Swapping residues in a minibinder for cyclin-dependent kinase 4 inhibitor B

The target is rat cyclin-dependent kinase 4 inhibitor B.

Target sequence: MLGGGSDAGLATAAARGQVETVRQLLEAGADPNAVNRFGRRPIQVMMMGSAQVAELLLLHGAEPNCADPATLTRPVHDAAREGFLDTLMVLHKAGARLDVCDAWGRLPVDLAEEQGHRDIARYLHAATGD

Starting binder: MSERRKKLVILAMQFIEDIDNALEAIKDPKLSPRIKKSAKQYLKFKGIELASVLGLIIKEIEKEQ

Predicted starting complex, target first:
Amino acid sequence: MLGGGSDAGLATAAARGQVETVRQLLEAGADPNAVNRFGRRPIQVMMMGSAQVAELLLLHGAEPNCADPATLTRPVHDAAREGFLDTLMVLHKAGARLDVCDAWGRLPVDLAEEQGHRDIARYLHAATGD
Amino acid sequence: MSERRKKLVILAMQFIEDIDNALEAIKDPKLSPRIKKSAKQYLKFKGIELASVLGLIIKEIEKEQ
């Protein structure tokens, strides 16, 4: 794997939900925290329906709390909004904070409730001491 | 003004890339139905975000005139 190409390929593979490609790139030494041209890391652009991609990235040292520089959204905001409890739990177990707002003042629980994801809202309320 | 418009254009480009990646996931026969559902949901949200940003870009251009 080429170093620069491997890092750029990792974010793309994560964004496309290509679990085996993500695994292969990480095993070849791709940096799980390399930012793309927009300042986002693989865990920020990943397909949230794939908890396995999140697990692989985190196992290899991905930072779970990184914020999008433009929107201040973090991986937990996307997982909550899109309705993927398993991915959210993987992020939380890896140290992702659940009590931070995006640029619009929305918490992950606010996004889950807005979209009607009751299982996620229940998890988030329990985890933040509501 | 000019810096605000540039930031909005970069954000629009980011959302277009996100949409392209989701479309590639939808067409990939090797990916699971769950991943394709995830991609379709992601497309929905990114489409809404892109439309909003484009509206803001138009407003910024109008202020520059």

Nothing here is measured in a laboratory; structures and binding outcomes alike are computed.

1. Q: Is E17Y+L31H+I35W+F45Y predicted to give a firmer hold on the target than the starting binder has? Binder Glu17 meets target Arg37 and Phe38, Leu31 grazes the target, Ile35 touches its Ser50, and Phe45 its Arg81, Glu82 and Gln115.

A: No, a slightly looser one, by prediction. Trp35 and Tyr45 add hydrogen bonds to target Arg16 and Gln115, but salt bridges to target Arg37 and Arg40 disappear, perhaps outweighing them.

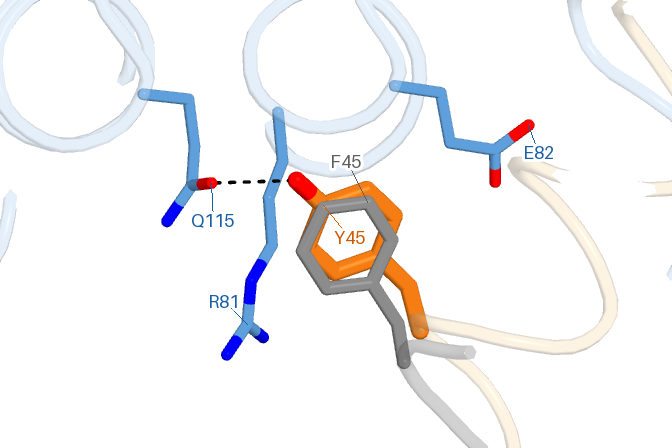
F45Y beside target Arg81, Glu82 and Gln115, with the old side chain gray, the new orange and target residues blue. Dashes in these pictures mark polar contacts in a single prediction; a bond that most other predictions lack is treated as absent in the text.

2. Q: If the running best acquires K46R+E49D, which way does modelled binding move? Binder Lys46 sits near the similarly charged target Arg40, while Glu49 pairs with target Arg81.

A: Upward, the prediction says, and both swaps carry forward. Arg46 forms salt bridges with target Asp78 and Glu82, and Asp49 keeps the existing pairing. Better charge matching may help, though neither swap is tested alone.

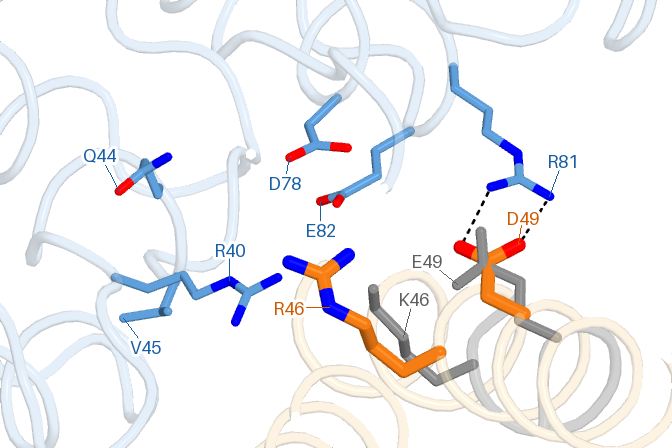
K46R+E49D among target Arg40, Asp78, Arg81 and Glu82.

3. Q: What is I10Q+L11V+E24Y+F45Y expected to do to complex formation? Binder Ile10 touches target Phe38, Leu11 skims the surface, Glu24 meets target Arg16, and Phe45 covers target Arg81, Glu82 and Gln115.

A: Complex formation is predicted to be disfavoured. The new residues largely keep their partners, and Tyr45 again hydrogen-bonds to target Gln115. Binder Glu17 leaves target Phe38, but the contacts offer no clear explanation.

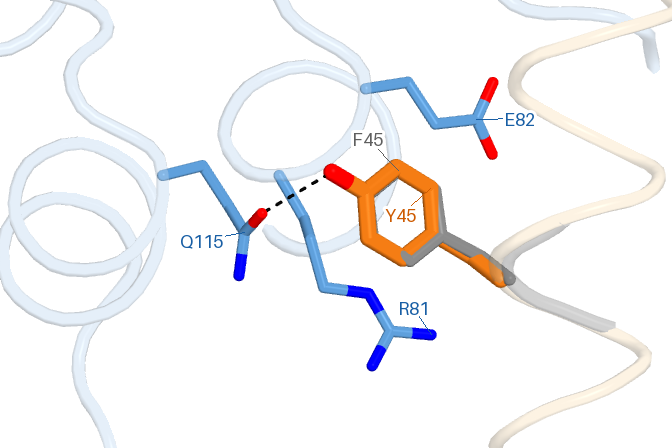
F45Y against target Arg81, Glu82 and Gln115.

4. Q: Is the target predicted to be bound more firmly after K7E+M13E+I35V+Q41K? Binder Lys7 has no lasting partner; Met13, Ile35 and Gln41 meet target Phe38, Ser50 and Glu82, respectively.

A: No, about as firmly in the prediction, so the running best stands. Glu13 and Lys41 preserve the old contacts and Lys41 adds target Phe84, possibly offsetting losses such as the shorter Val35's looser fit.

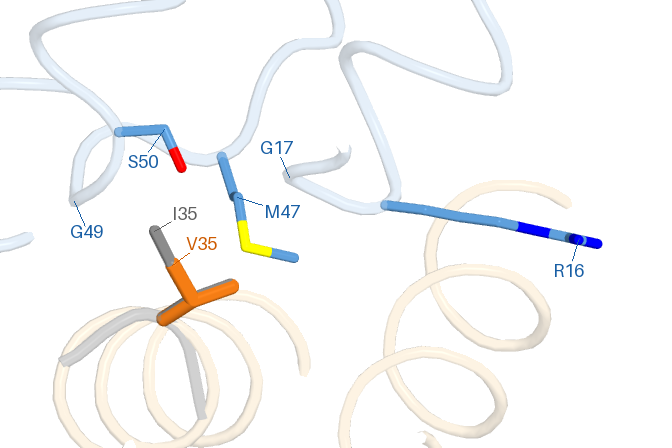
I35V near target Arg16, Gly17, Met47 and Ser50.

5. Q: Suppose the running best takes N21F: where does predicted binding go? Asn21, on the binder's first helix, rests against target Ala15 and Arg16, hydrogen-bonding to the latter.

A: Downward, as computed. Phe21 touches both and reaches target Thr12, but its ring cannot supply that hydrogen bond. A polar partner for target Arg16 seems worth more here than extra surface.

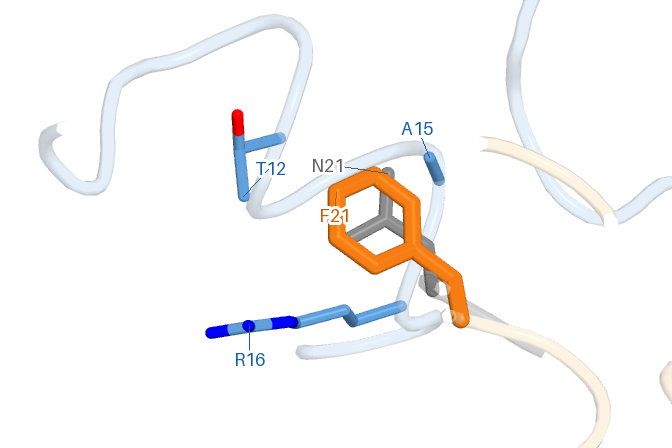
N21F beside target Thr12, Ala15 and Arg16.

6. Q: How does modelled complex formation respond to Q14W+E24Y+S38W+Q41N? Binder Gln14, Ser38 and Gln41 hydrogen-bond to target Asn36, Gly49 and Glu82, respectively, and Glu24 leans on target Arg16.

A: It is predicted to be strongly disfavoured. Trp14 spreads over the target's Asp68 to Ala70 loop and Trp38 reaches its Ser50, but all three hydrogen bonds go. Their loss and the added bulk may share the blame.

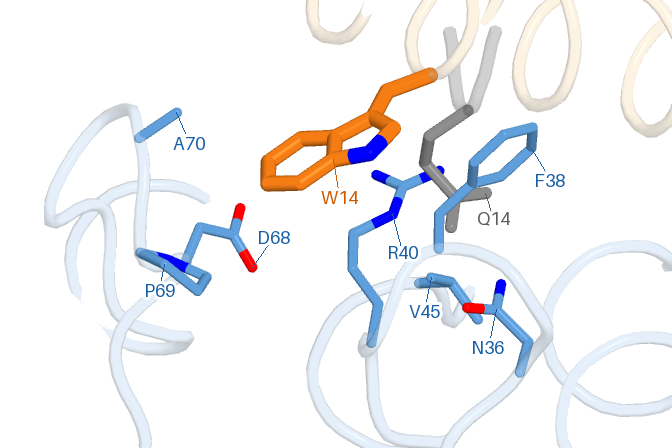
Q14W among target Asn36, Phe38, Arg40, Asp68, Pro69 and Ala70.

7. Q: Is D18W+F45N expected to tighten the hold on the target? Binder Asp18 only brushes target Val45, while Phe45 lies across target Arg81, Glu82 and Gln115.

A: No, the modelled hold is weaker. Trp18 hydrogen-bonds to the backbone of target Val45, and Asn45 to target Glu82. However, the small amide covers less than the ring, and binder Glu17 loses its salt bridge; either could matter.

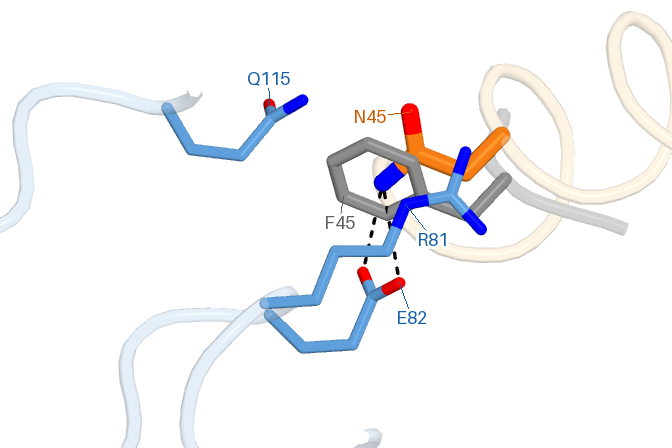
F45N beside target Arg81, Glu82 and Gln115.

8. Q: Which direction does computed binding take with Q14V alone? Binder Gln14 hydrogen-bonds to target Asn36 and nestles against target Phe38 and Arg40.

A: Predicted binding falls. Val14 retains the packing but has no polar side-chain group, suggesting that this target loop prefers a hydrogen-bonding partner. The salt bridge from binder Glu17 to target Arg37 also disappears.

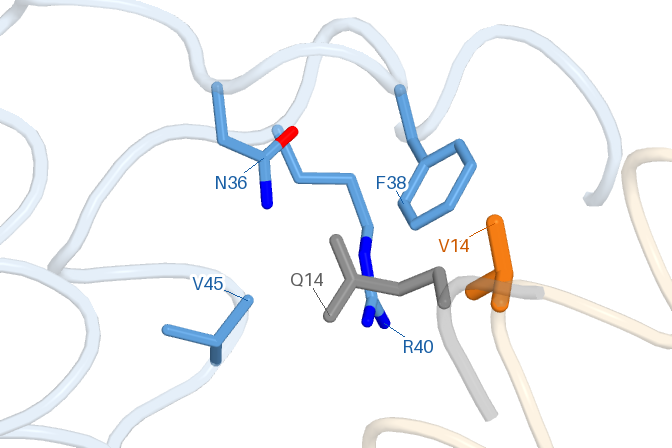
Q14V near target Asn36, Phe38, Arg40 and Val45.

9. Q: What would you predict for complex formation with S38L? Ser38, on the binder's second helix, touches target Met47, Gly49 and Phe84, with a hydrogen bond to the glycine's backbone.

A: It is predicted to be slightly favoured, and the swap is kept. Leu38 meets the same residues without the hydrogen bond. Its nonpolar side chain probably suits the greasy methionine and phenylalanine well enough to compensate.

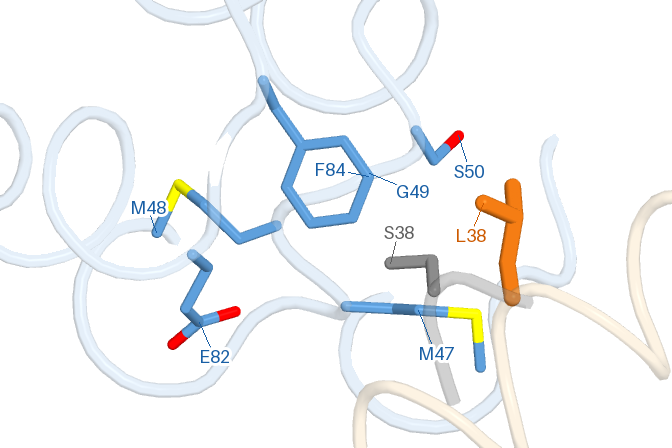
S38L among target Met47, Gly49 and Phe84.

10. Q: Is N21F+A39G predicted to leave the target more firmly bound? Binder Asn21 engages target Ala15 and Arg16, and Ala39 touches target Met47.

A: No, far less firmly, by prediction. Phe21 again lacks the hydrogen bond to target Arg16, and Gly39 makes no lasting contact. Glycine also tends to destabilise helices, which may deepen the loss.

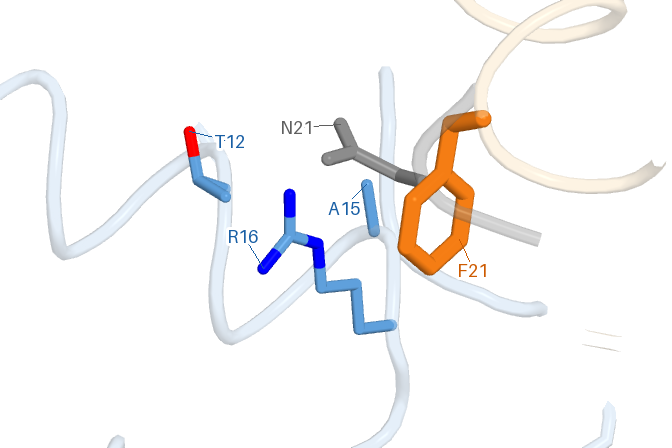
N21F with target Thr12, Ala15 and Arg16.

11. Q: If the running best gains K7V+Q14V+Q41Y+Y42V, how does predicted binding shift? Binder Lys7, Gln14 and Gln41 now have partners including target Ala70, Asn36 and Phe84, respectively. Tyr42 touches target Ala15, Met46 and Met47 and hydrogen-bonds to target Val45's backbone.

A: Sharply downward, as computed. No reliable bound arrangement emerges, so new contacts cannot be assigned. Removing hydrogen-bonding side chains from both helices is a plausible cause.

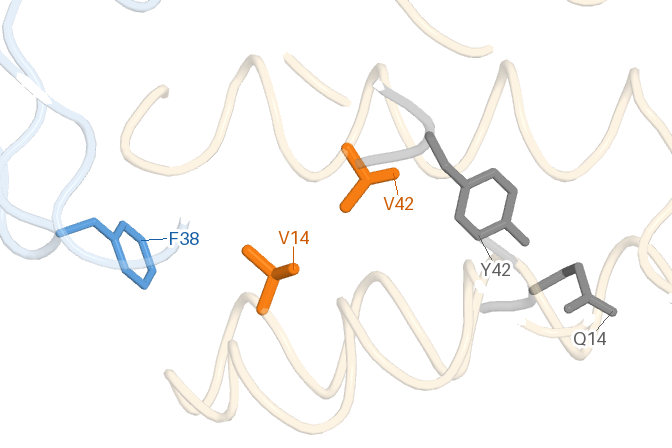
Q14V+Y42V with target Phe38, the old binder overlaid on the new pose.

12. Q: How is Q41L+Y42R expected to affect complex formation? Binder Gln41 rests on target Phe84, and Tyr42 against target Ala15 and the Val45 to Met47 stretch.

A: It is predicted to be heavily disfavoured. Leu41 keeps its partner, while Arg42 bonds to the backbone of target Val45 and Met46 and pairs with target Glu82. Losing the ring's packing, and binder Gln14's bond to target Asn36, may outweigh these gains.

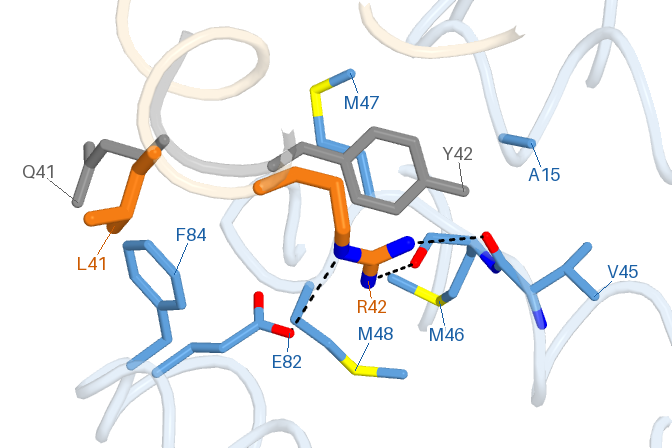
Q41L+Y42R among target Val45, Met46, Glu82 and Phe84.

13. Q: Is the modelled grip firmer with I10R+R34S? Binder Ile10 lies against target Phe38, while Arg34 currently has no stable partner.

A: No, the predicted grip is far weaker. Arg10 trades that packing for a hydrogen bond to target Arg37's backbone, and Ser34 stays unengaged. Binder Leu38 slips off target Met47, but the contacts hardly explain so large a drop.

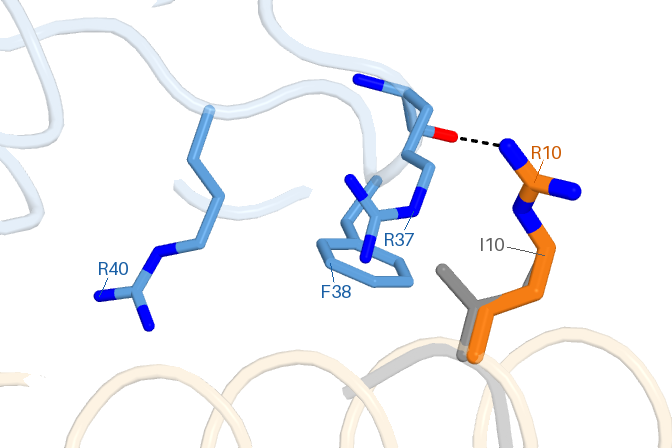
I10R beside target Arg37, Phe38 and Arg40.

14. Q: Where does computed binding head if the running best takes I10R+M13K+Q14S+Y42K? Binder Ile10, Met13 and Gln14 surround target Phe38, and Tyr42 meets target Ala15 and Val45 to Met47.

A: Slightly upward, by prediction, and all four swaps stay. Arg10, Lys13 and Ser14 all touch target Phe38. Arg10 hydrogen-bonds to the target backbone at Arg37 and Phe38, Lys42 does so at Val45 and Met46, and Ser14 bonds to target Arg40. Combining packing with polar bonds may help, but no swap earns individual credit.

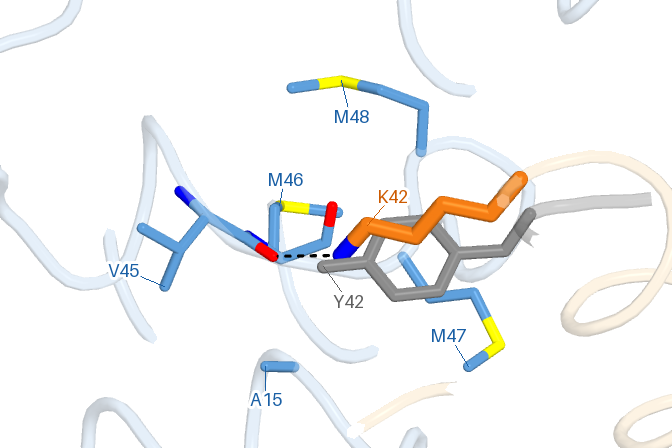
Y42K near target Ala15, Val45, Met46 and Met47.

The overall best carries I10R+M13K+Q14S+S38L+Y42K+K46R+E49D and is predicted to bind far better than the start, with a confidently modelled interface.

Final binder: MSERRKKLVRLAKSFIEDIDNALEAIKDPKLSPRIKKLAKQKLKFRGIDLASVLGLIIKEIEKEQ

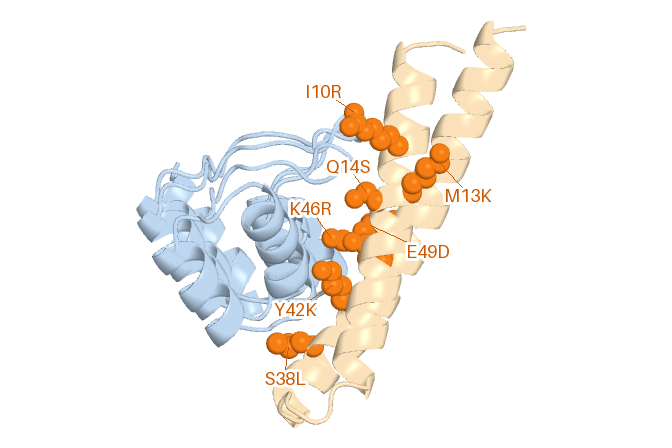
The final complex, with the target pale blue, the binder pale orange and side chains that differ from the start as orange spheres.

On the binder's first helix, the predictions favour side chains at 10, 13 and 14 that lie against target Phe38, with hydrogen-bonding glutamine or serine at 14. They also favour keeping Glu17 opposite target Arg37 and Asn21 opposite target Arg16.

On the second helix, they favour leucine at 38 against target Met47 and Phe84, tyrosine or lysine at 42 reaching the target backbone, and Phe45 and Asp49 beside target Arg81. Binder Arg46 belongs to a favoured pair of swaps, but ends up near positive target residues without its earlier salt bridges, so its role is uncertain.

The predictions argue against binder Phe21 and Val14, each tested alone. Tryptophan at 14 or 38, glycine at 39 and valine or arginine at 42 are suspect only as members of losing combinations. Binder Arg10 appears in both a large predicted loss and a slight gain, so a swap is best judged together with those accompanying it.